Engineer: The target is an LTXXQ motif family protein from Flavobacteriales: MKKLTSILFILSFSLITMAQSNRDKIKTLKIAFITEKLNLSEKEAQKFWPIYNTFEEENSKLKSEAYEARKKIDFETISEEQAKQILKESRLKDNQRQALENEFFNNLSKVISAKKIILLHKIEDDFKRKMFDEYKKRGRN

The starting minibinder is: SIEELAEYVEKAVMSSNNDPEIMKEIIEYLRELVKKAKNGSGEEAEKAAKKLREMIELVLFFL

This is the structural model for those sequences.
């Protein structure tokens, strides 16, 4: 029993490590792509990336929380009082997302030009397209 | 099941604030892979399932 439990924990840690390694590789590619396409100088990149990474981390937390909250809703059995609470929490989450986005743009404006800030969304979409196309082609051979 | 995971990812993609054009392409491709994984021949189904897992991993990174 304890040997089997230990083996399951070891296998689980190995799977987590493999998933984390792939995420690190994609993140490295993303950093290189945005730095190049946004034409960030070394000085700009040193200030940009902490701001960008902090925003991405916090934004990811908000998205995950919203998804988990939505997943718990049973629309067939929900009471009016539960629905009111969900609506209240949704408005609070919207306010949090907006505040996070405002903080992000304010911090970026101190580091890079407004032209580069506008281009950032396009470059992010270009990266997703590039990665999607590359992954779609993998293993065709 | 791989079908349940694909449905989860499709719903997450639909609720994201990403570019709708690439998101639509991703959803269509995921649906194609699920169809092949369910209905294809043994080798075709296995290849589709492997590709589906790879695409889900990538999409989860985007989200």
């Amino acid at each position: 029993m304890k040997k089997l439990t230990s083996i399951l924990f070891i296998l689980s840690f190995s799977l987590i490590t493999m998933a984390q390694s792939n995420r690190d590789k994609i993140k490295t590619l993303k950093i290189a792509f945005i730095t190049e396409k946004l034409n960030l100088s070394e000085k700009e990149a040193q200030k940009f990336w902490p701001i960008y990474n902090t925003f991405e981390e916090e934004n990811s937390k908000l998205k995950s929380e919203a998804y988990e909250a939505r997943k718990k809703i049973d629309f067939e059995t929900i009471s009016e009082e539960q629905a009111k609470q969900i609506l209240k929490e949704s408005r609070l989450k919207d306010n949090q997302r907006q505040a996070l986005e405002n903080e992000f743009f304010n911090n970026l404006s101190k580091v890079i030009s407004a032209k580069k800030i506008i281009l950032l969304h396009k470059i992010e979409d270009d990266f997703k397209r590039k990665m999607f196309d590359e992954y779609k082609k993998r293993g065709r051979n | 099941s791989i079908e349940e995971l694909a449905e989860y990812v499709e719903k997450a993609v639909m609720s994201s604030n990403n570019d709708p054009e690439i998101m639509k392409e991703i959803i269509e491709y995921l649906r194609e892979l699920v169809k092949k994984a369910k209905n294809g021949s043994g080798e075709e189904a296995e290849k589709a399932a492997k590709k589906l897992r790879e695409m889900i991993e990538l999409v989860l990174f985007f989200l």

All structures and binding outcomes here are computed, not measured.

The first round is Lys11Tyr + Phe61Val. The binder's Lys11, in helix 1, has no lasting contact, while Phe61, in helix 3, rests against target Arg23, Ile26, Lys27 and Lys30. In which direction does this push predicted binding?

Analyst: Upward, so this becomes the parent, the design that later changes build on. Tyr11 lies against target Ala66, Tyr67 and Arg70, and Val61 keeps Arg23, Ile26 and Lys27, with a backbone hydrogen bond to Lys30. The new aromatic surface, the smaller side chain at 61, or both may help.

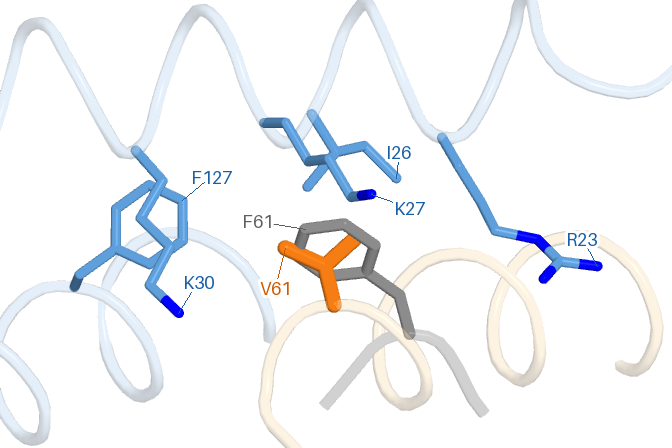
Phe61Val beside target Arg23, Ile26 and Lys27, with the old side chain gray, the new one orange and target residues blue. In every panel, a dashed line is a polar contact in that particular model; some don't hold up in repeat predictions, and the text doesn't count them.

Engineer: Next is Glu25Tyr + Glu54Asn + Leu63Ile. Glu25, in helix 2, forms a salt bridge with target Arg129 and leans on Phe132. Glu54, in helix 3, grazes target Tyr135, and the terminal Leu63 grazes target Glu56 and Lys63. Is this predicted to improve on the parent?

Analyst: No, it is a large step backward, with no reliable placement on the target. Losing the salt bridge may contribute, but there are no new contacts to judge by.

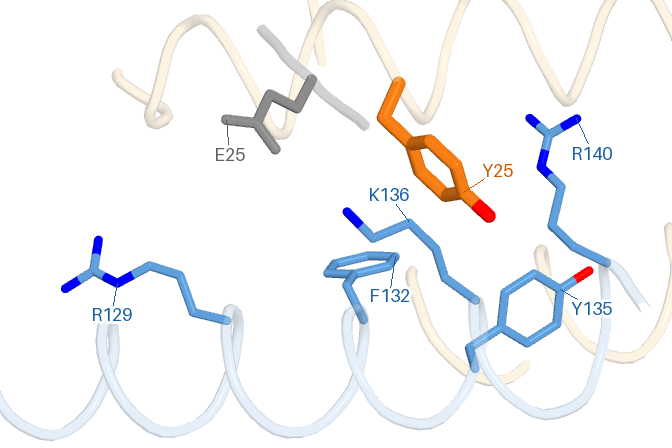
Glu25Tyr with target Arg129, Phe132 and Lys136.

Engineer: Met55Leu + Glu57Asp + Phe62Leu all sit in helix 3. Met55 touches target Phe132 and Tyr135, Glu57 pairs with target Arg23, and Phe62 meets target Phe127, Lys128 and Met131. Does this favour or disfavour binding?

Analyst: It favours predicted binding and becomes the parent. All three positions keep their partners, while binder Glu25 gains a salt bridge to target Lys136 and binder Tyr29 reaches target Tyr135. More compact side chains may let the helices settle closer.

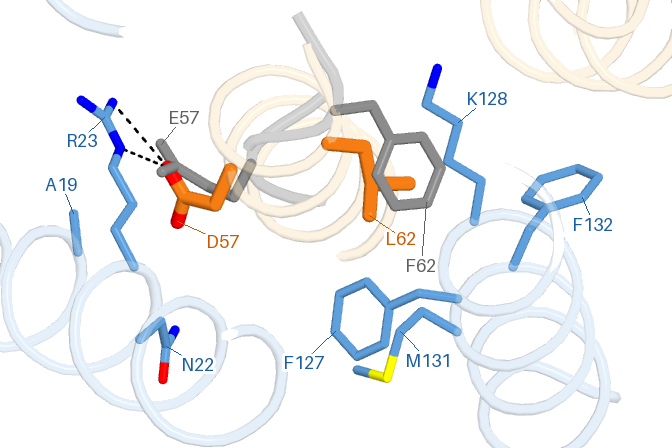
Phe62Leu + Glu57Asp with target Arg23, Phe127, Lys128 and Met131.

Engineer: Consider Ile22Leu + Asp57Glu + Val61Phe. Ile22, in helix 2, contacts target Lys128, Arg129 and Phe132, while Asp57 and Val61 share the patch around target Arg23. Would this be a stronger or a weaker candidate?

Analyst: Weaker, by the predictions. Leu22 keeps the same partners, but Glu57 and Phe61 both lose target Arg23, and binder Leu58 loses target Ile26. The larger side chains in helix 3 probably fit this patch less well.

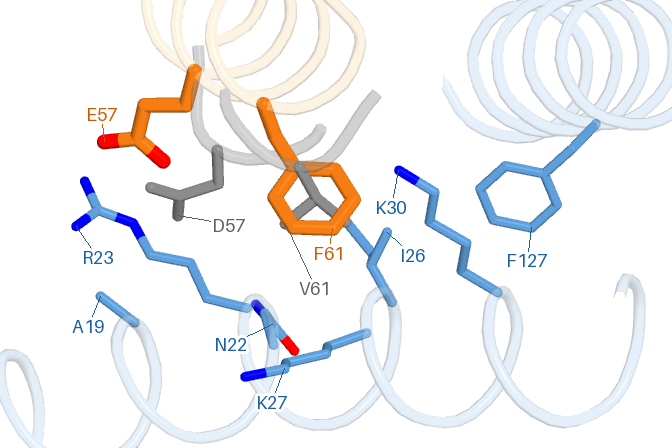
Val61Phe + Asp57Glu with target Arg23, Ile26, Lys27 and Lys30.

Engineer: In helix 3, Leu58 nestles among target Ile26, Met131 and Tyr135, and Leu60 only brushes target Arg23. Is Leu58Trp + Leu60Asn expected to bind less well than the parent?

Analyst: Yes, weaker binding is predicted. Trp58 reaches target Lys128, Met131, Phe132 and Tyr135, and Asn60 stays peripheral. However, binder Ile22 and Glu25 lose target Phe132, which suggests that the bulky ring gains its contacts at the expense of helix 2.

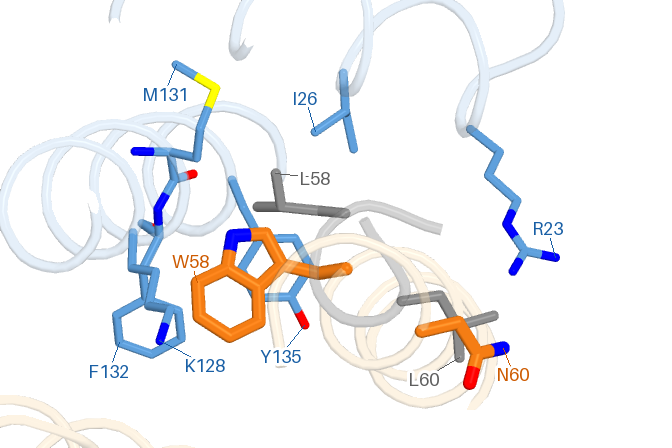
Leu58Trp + Leu60Asn with target Arg23, Met131, Phe132 and Tyr135.

Engineer: Leu33, in helix 2, and Glu54 skim target Tyr135, while Leu55 sits against target Phe132 and Tyr135. Which way does Leu33Tyr + Glu54Tyr + Leu55Arg push predicted binding?

Analyst: Sharply downward. No trustworthy bound arrangement emerges, so contacts cannot explain it. Burying a charge where leucine meets two aromatic rings is a plausible cost, though the new tyrosines may also crowd the site.

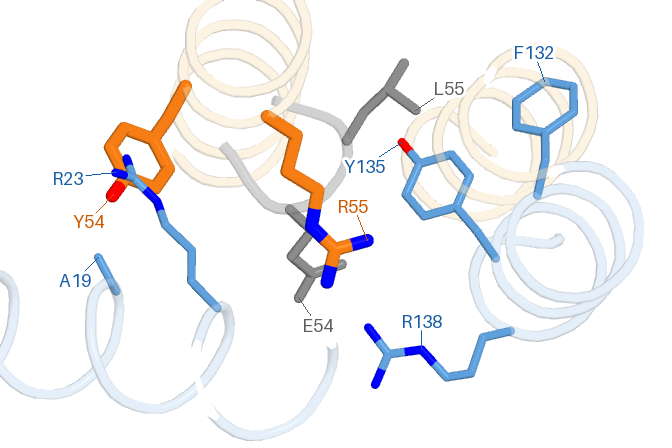
Leu55Arg + Glu54Tyr laid onto the parent's pose, near target Phe132, Tyr135 and Arg138.

Engineer: Leu55Met + Val61Phe + Leu62Phe restores three starting residues, at positions now facing target Phe132, Ile26 and Met131, respectively. Is it predicted to be an improvement?

Analyst: No, a major step backward. The restored residues find much the same partners, but the binder repositions, and its Glu25 loses target Phe132 and Lys136. Extra bulk along helix 3 seems to unseat the neighbouring helix.

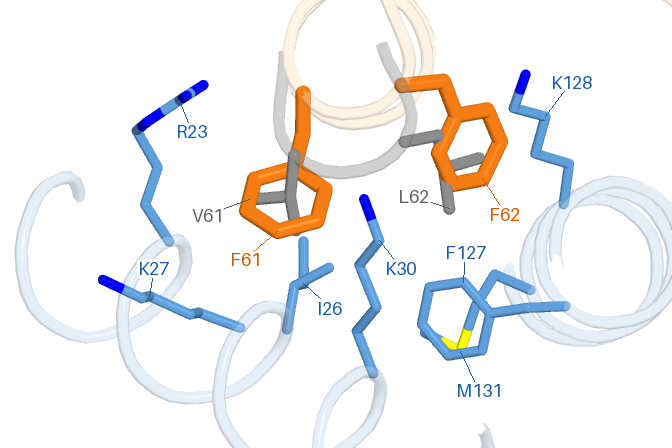
Val61Phe + Leu62Phe with target Ile26, Lys27, Phe127 and Met131.

Engineer: Leu5, in helix 1, has no regular partner, and Ile22 still meets target Lys128, Arg129 and Phe132. Comment on whether Leu5Glu + Ile22Leu favours or disfavours binding.

Analyst: It favours binding in the predictions, and both changes carry forward. Glu5 forms a salt bridge with target Arg23, Leu22 retains its neighbours, and binder Glu54 settles onto target Tyr135. The added charge pair is a possible reason, but neither change is tested alone.

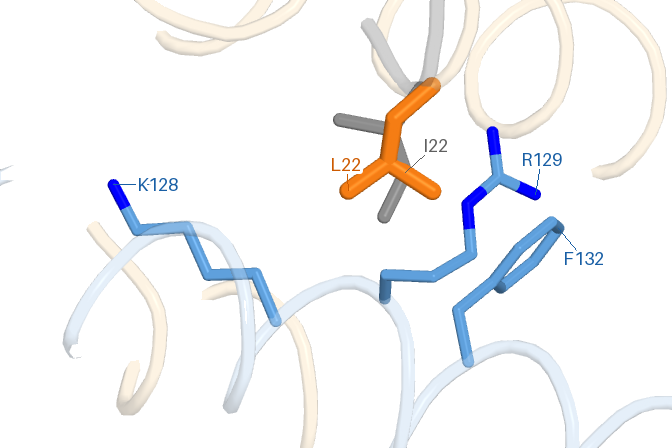
Ile22Leu with target Lys128, Arg129 and Phe132.

Engineer: Glu7, in helix 1, lightly touches target Tyr67, and Leu62 lies against target Phe127, Lys128 and Met131. Would Glu7Ser + Leu62Tyr be a stronger or a weaker candidate?

Analyst: Much weaker, as modelled. Ser7 holds no contact, Tyr62 meets target Ile26 and Met131, and the binder moves, breaking salt bridges from its Glu5 and Glu25. The site that accepts leucine may be too tight for a ring with a polar tip.

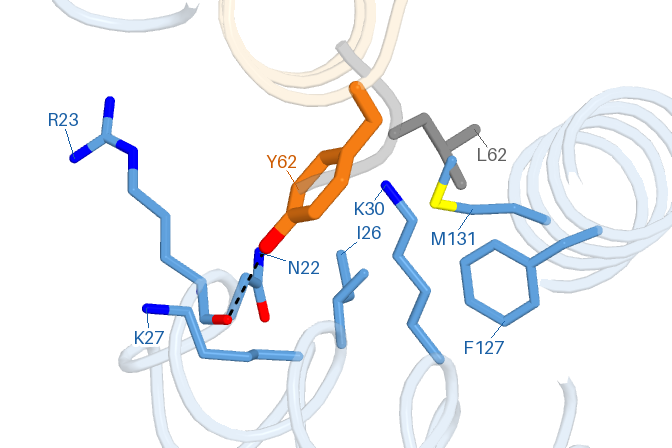
Leu62Tyr with target Ile26, Phe127 and Met131.

Engineer: In helix 3, Leu52 grazes target Tyr135, Leu55 covers target Phe132 and Tyr135, and Asp57 pairs with target Arg23 and hydrogen-bonds to Asn22. Is Leu52Ile + Leu55Phe + Asp57Glu predicted to bind less well?

Analyst: Yes, far weaker binding is expected. Phe55 keeps both aromatic partners, but Ile52 and Glu57 are disengaged and the binder sits differently. Added bulk at 55 and the lost pairing at 57 could both contribute.

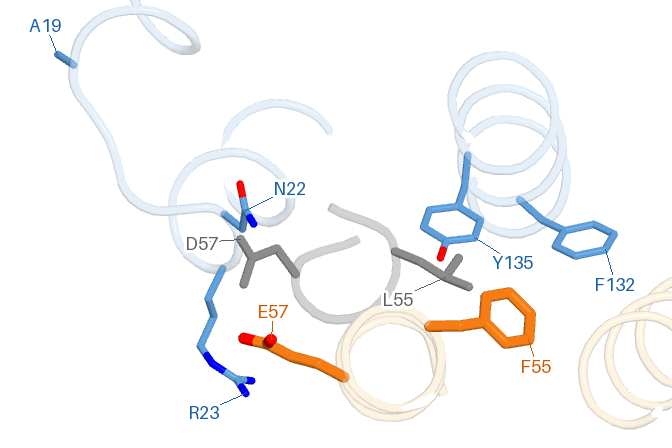
Leu55Phe + Asp57Glu with target Asn22, Arg23, Phe132 and Tyr135.

Engineer: Glu54 rests on target Tyr135, and Asp57 holds target Asn22 and Arg23. In which direction does Glu54Ser + Asp57Asn push predicted binding?

Analyst: Steeply downward. Ser54 hardly reaches target Tyr135, Asn57 loses both partners, and binder Glu5 also lets go of target Arg23. Asparagine is about the size of aspartate, which hints that charge matters at 57, although the serine may share the blame.

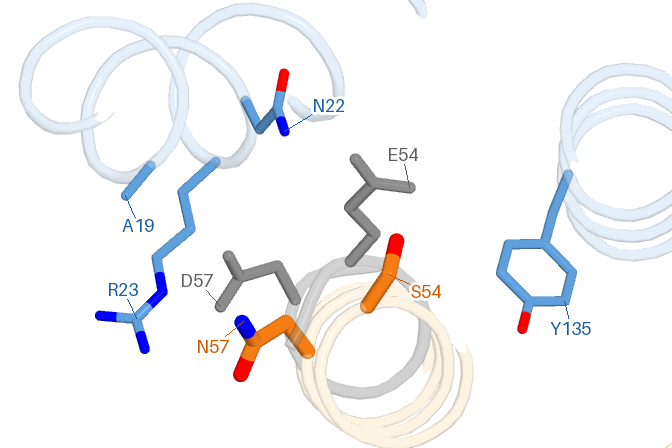
Asp57Asn + Glu54Ser with target Asn22, Arg23 and Tyr135.

Engineer: Leu52 is at the edge of target Tyr135, and Leu58 contacts target Ile26, Met131 and Tyr135. Is Leu52Phe + Leu58Lys predicted to improve on the parent?

Analyst: No, it is a long step backward. Phe52 remains marginal, while Lys58 gives up the hydrophobic cluster and lies near the positive target Arg138 as the binder shifts. Lost packing and charge repulsion are the likely costs.

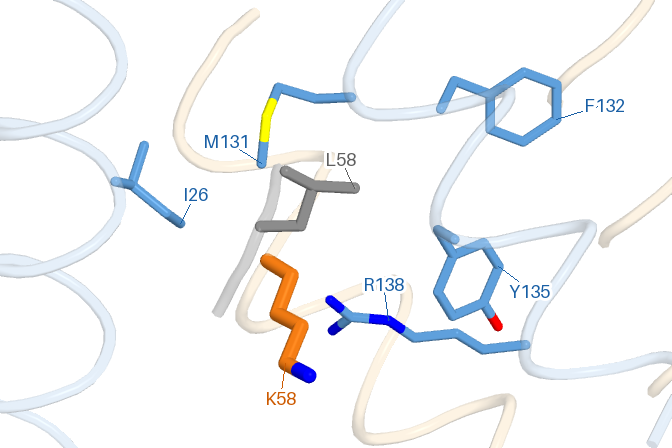
Leu58Lys with target Ile26, Met131, Tyr135 and Arg138.

Engineer: In helix 1, Tyr8 touches target Tyr67, and Tyr11 touches target Tyr67 and Arg70. Leu33 brushes target Tyr135. Does Tyr8Phe + Tyr11Gln + Leu33Ile favour or disfavour binding?

Analyst: It disfavours predicted binding. Phe8 and Ile33 behave like their predecessors, whereas Gln11 finds no stable partner. That points to the missing ring at 11, without isolating it.

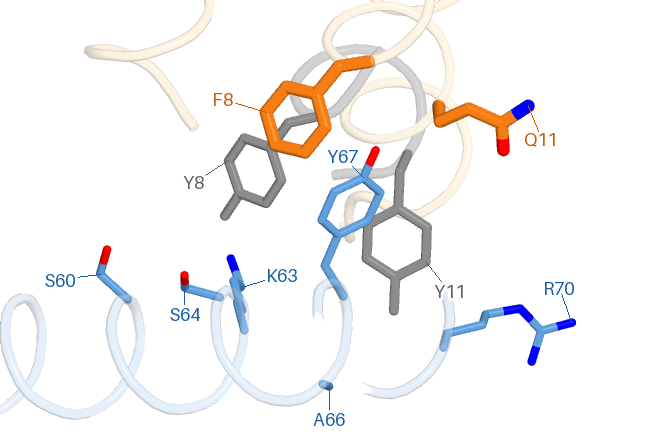
Tyr8Phe + Tyr11Gln with target Ala66, Tyr67 and Arg70.

Engineer: Glu25 bridges target Arg129 and Lys136, Leu55 lies on target Phe132 and Tyr135, and Asp57 engages target Asn22 and Arg23. Would Glu25Gly + Leu55Val + Asp57Ala be a stronger or a weaker candidate?

Analyst: Far weaker, the predictions say. Gly25 only grazes target Phe132, and Val55 and Ala57 lose steady contact. These residues appear too small to reach, and two acidic groups are gone, so trimming side chains has limits.

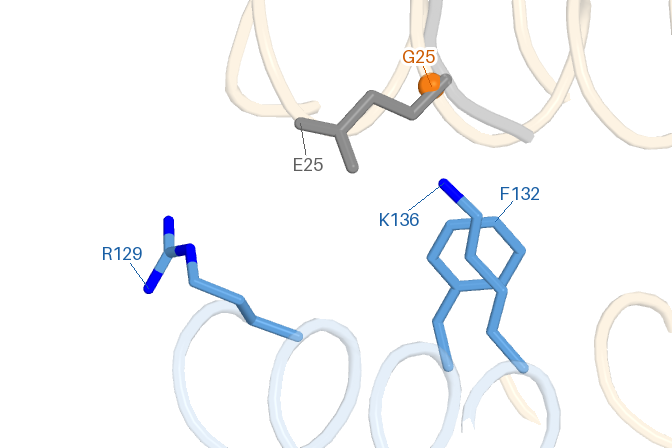
Glu25Gly with target Arg129, Phe132 and Lys136.

Engineer: Ile26, in helix 2, leans on target Phe132. Lys51, in helix 3, makes backbone-mediated hydrogen bonds with target Tyr135 and Gly139. Would Ile26Lys + Lys51Tyr be expected to bind less well?

Analyst: Yes, much weaker binding is predicted. Both new residues stay beside those partners, but Tyr51 lacks the hydrogen bond to target Gly139, and binder Leu22 and Glu25 lose target Arg129. A positive charge at 26 may disturb helix 2 on this basic surface.

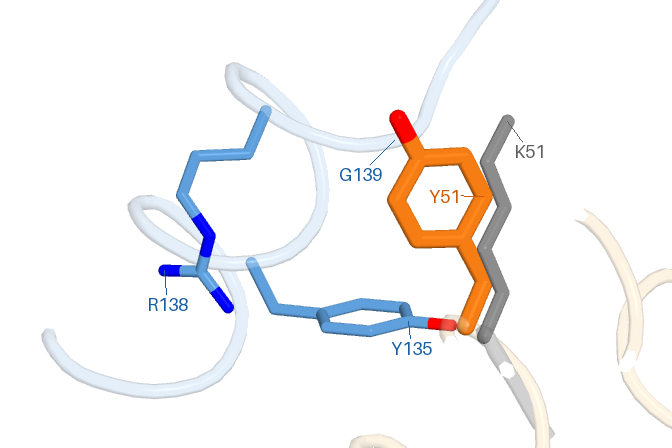
Lys51Tyr with target Tyr135, Arg138 and Gly139.

Engineer: Tyr11 rests against target Tyr67 and Arg70, and Asp57 against target Asn22 and Arg23. Where does Tyr11Glu + Asp57Glu push predicted binding?

Analyst: Downward. Glu11 forms a salt bridge with target Arg70 but loses the ring's packing, and Glu57 is again unengaged. The new charge pair apparently cannot repay those losses.

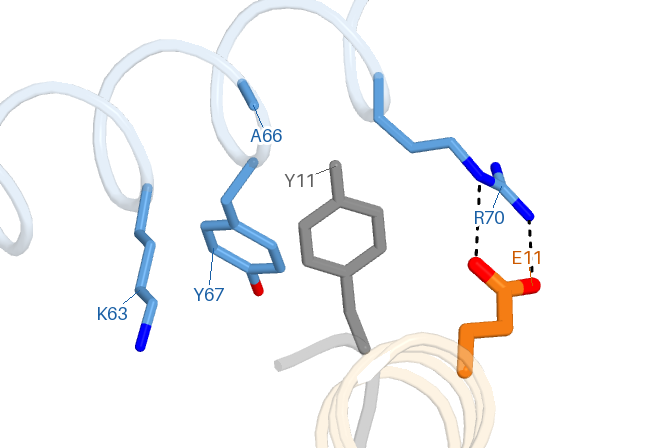
Tyr11Glu with target Lys63, Tyr67 and Arg70.

Engineer: Asp19, in a loop, skims target Asp125 and Arg129. Tyr29, in helix 2, contacts target Phe132, Tyr135 and Lys136, and Leu63 has a backbone hydrogen bond to target Lys63. Is Asp19Pro + Tyr29Glu + Leu63Phe predicted to be an improvement?

Analyst: Yes, and it becomes the parent. Pro19 rests on target Asp125, Glu29 keeps its neighbours and adds a salt bridge to target Lys136, and Phe63 gains target Lys128. Removing an acid near an acid and placing one beside a lysine may both help, even though binder Glu5 and Glu25 each lose a salt bridge.

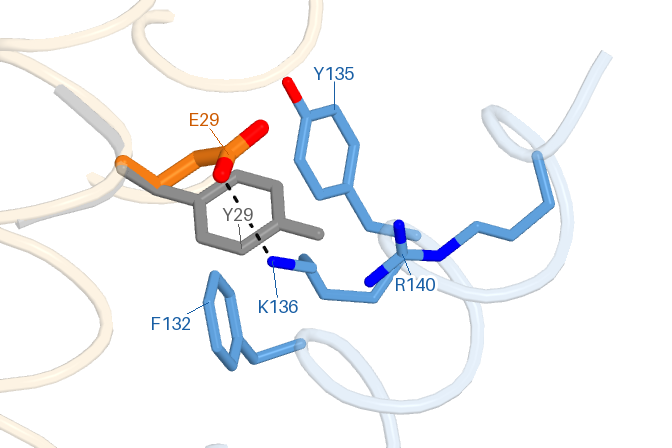
Tyr29Glu with target Phe132, Tyr135 and Lys136.

Engineer: Ala12, in helix 1, just reaches target Lys63, and Lys47, in helix 3, just reaches target Asn141. Does Ala12Arg + Lys47His favour or disfavour binding?

Analyst: It is predicted to do neither, so the parent stays. Arg12 lies against target Lys63, where repulsion may cancel the added contact, and binder Tyr11 loses that same lysine. His47 remains at the fringe.

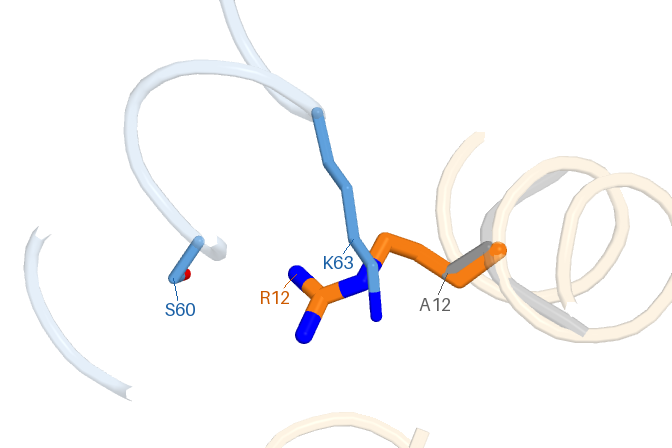
Ala12Arg with target Ser60 and Lys63.

Engineer: Asn17, in a loop, brushes target His121 and Asp125, Lys47 brushes target Asn141, and Lys51 engages target Tyr135 and Gly139. Would Asn17Asp + Lys47His + Lys51Met be a stronger or a weaker candidate?

Analyst: Neither; predicted binding is about equivalent, and the parent is kept. Asp17 gains packing and a backbone hydrogen bond with target His121. Met51 keeps the packing and its own backbone's hydrogen bond, suggesting that the lysine's charge is dispensable or its loss is offset.

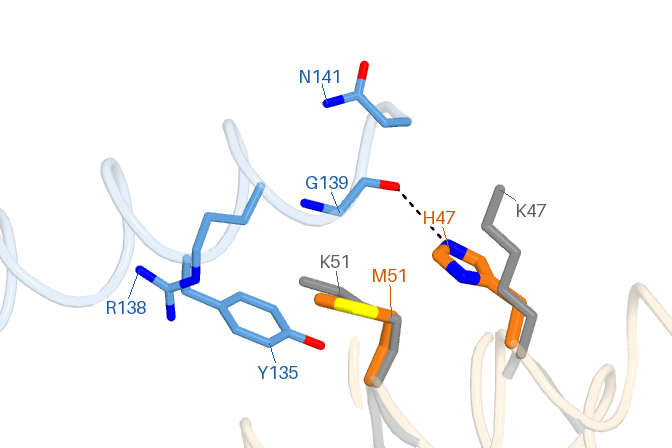
Lys51Met + Lys47His with target Tyr135, Gly139 and Asn141.

Engineer: Which design comes out best overall?

Analyst: The one carrying Leu5Glu + Lys11Tyr + Asp19Pro + Ile22Leu + Tyr29Glu + Met55Leu + Glu57Asp + Phe61Val + Phe62Leu + Leu63Phe. It is predicted to bind far better than the start, with a confidently modelled interface.

Its sequence is: SIEEEAEYVEYAVMSSNNPPELMKEIIEELRELVKKAKNGSGEEAEKAAKKLRELIDLVLVLF

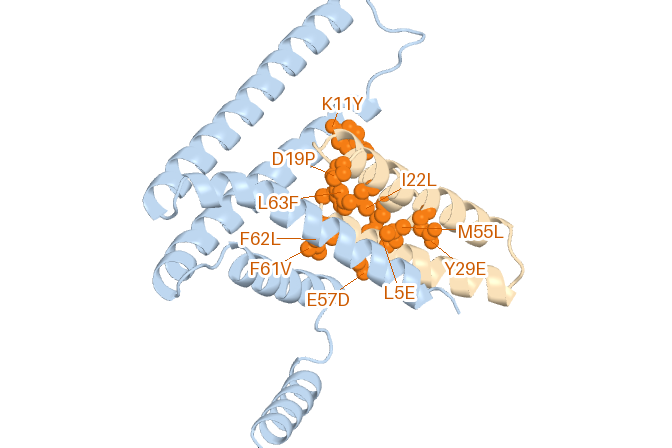
The whole final complex, with the target pale blue, the binder pale orange and side chains that differ from the start as orange spheres.

Engineer: What does this target want from a binder?

Analyst: The predictions favour compact aliphatic side chains along binder helix 3. Leu55, Leu58, Val61 and Leu62 together cover target Ile26, Phe127, Met131, Phe132 and Tyr135, and binder Leu22 and Ile26 extend that hydrophobic surface over target Phe132. Aromatic rings suit the flanks, with binder Tyr8 and Tyr11 on target Tyr67 and binder Phe63 on target Lys128.

Around this core, they favour acids facing the target's basic residues: binder Glu25 with target Arg129, binder Glu29 with target Lys136, and the short binder Asp57 with target Arg23.

They argue against rings at binder positions 55, 58, 61 and 62, positive charges at 26, 55 and 58, and replacing Tyr11, Glu25 or Asp57. Because every round combines changes, these preferences are inferred from recurring patterns and contacts, and none is established for a single residue alone.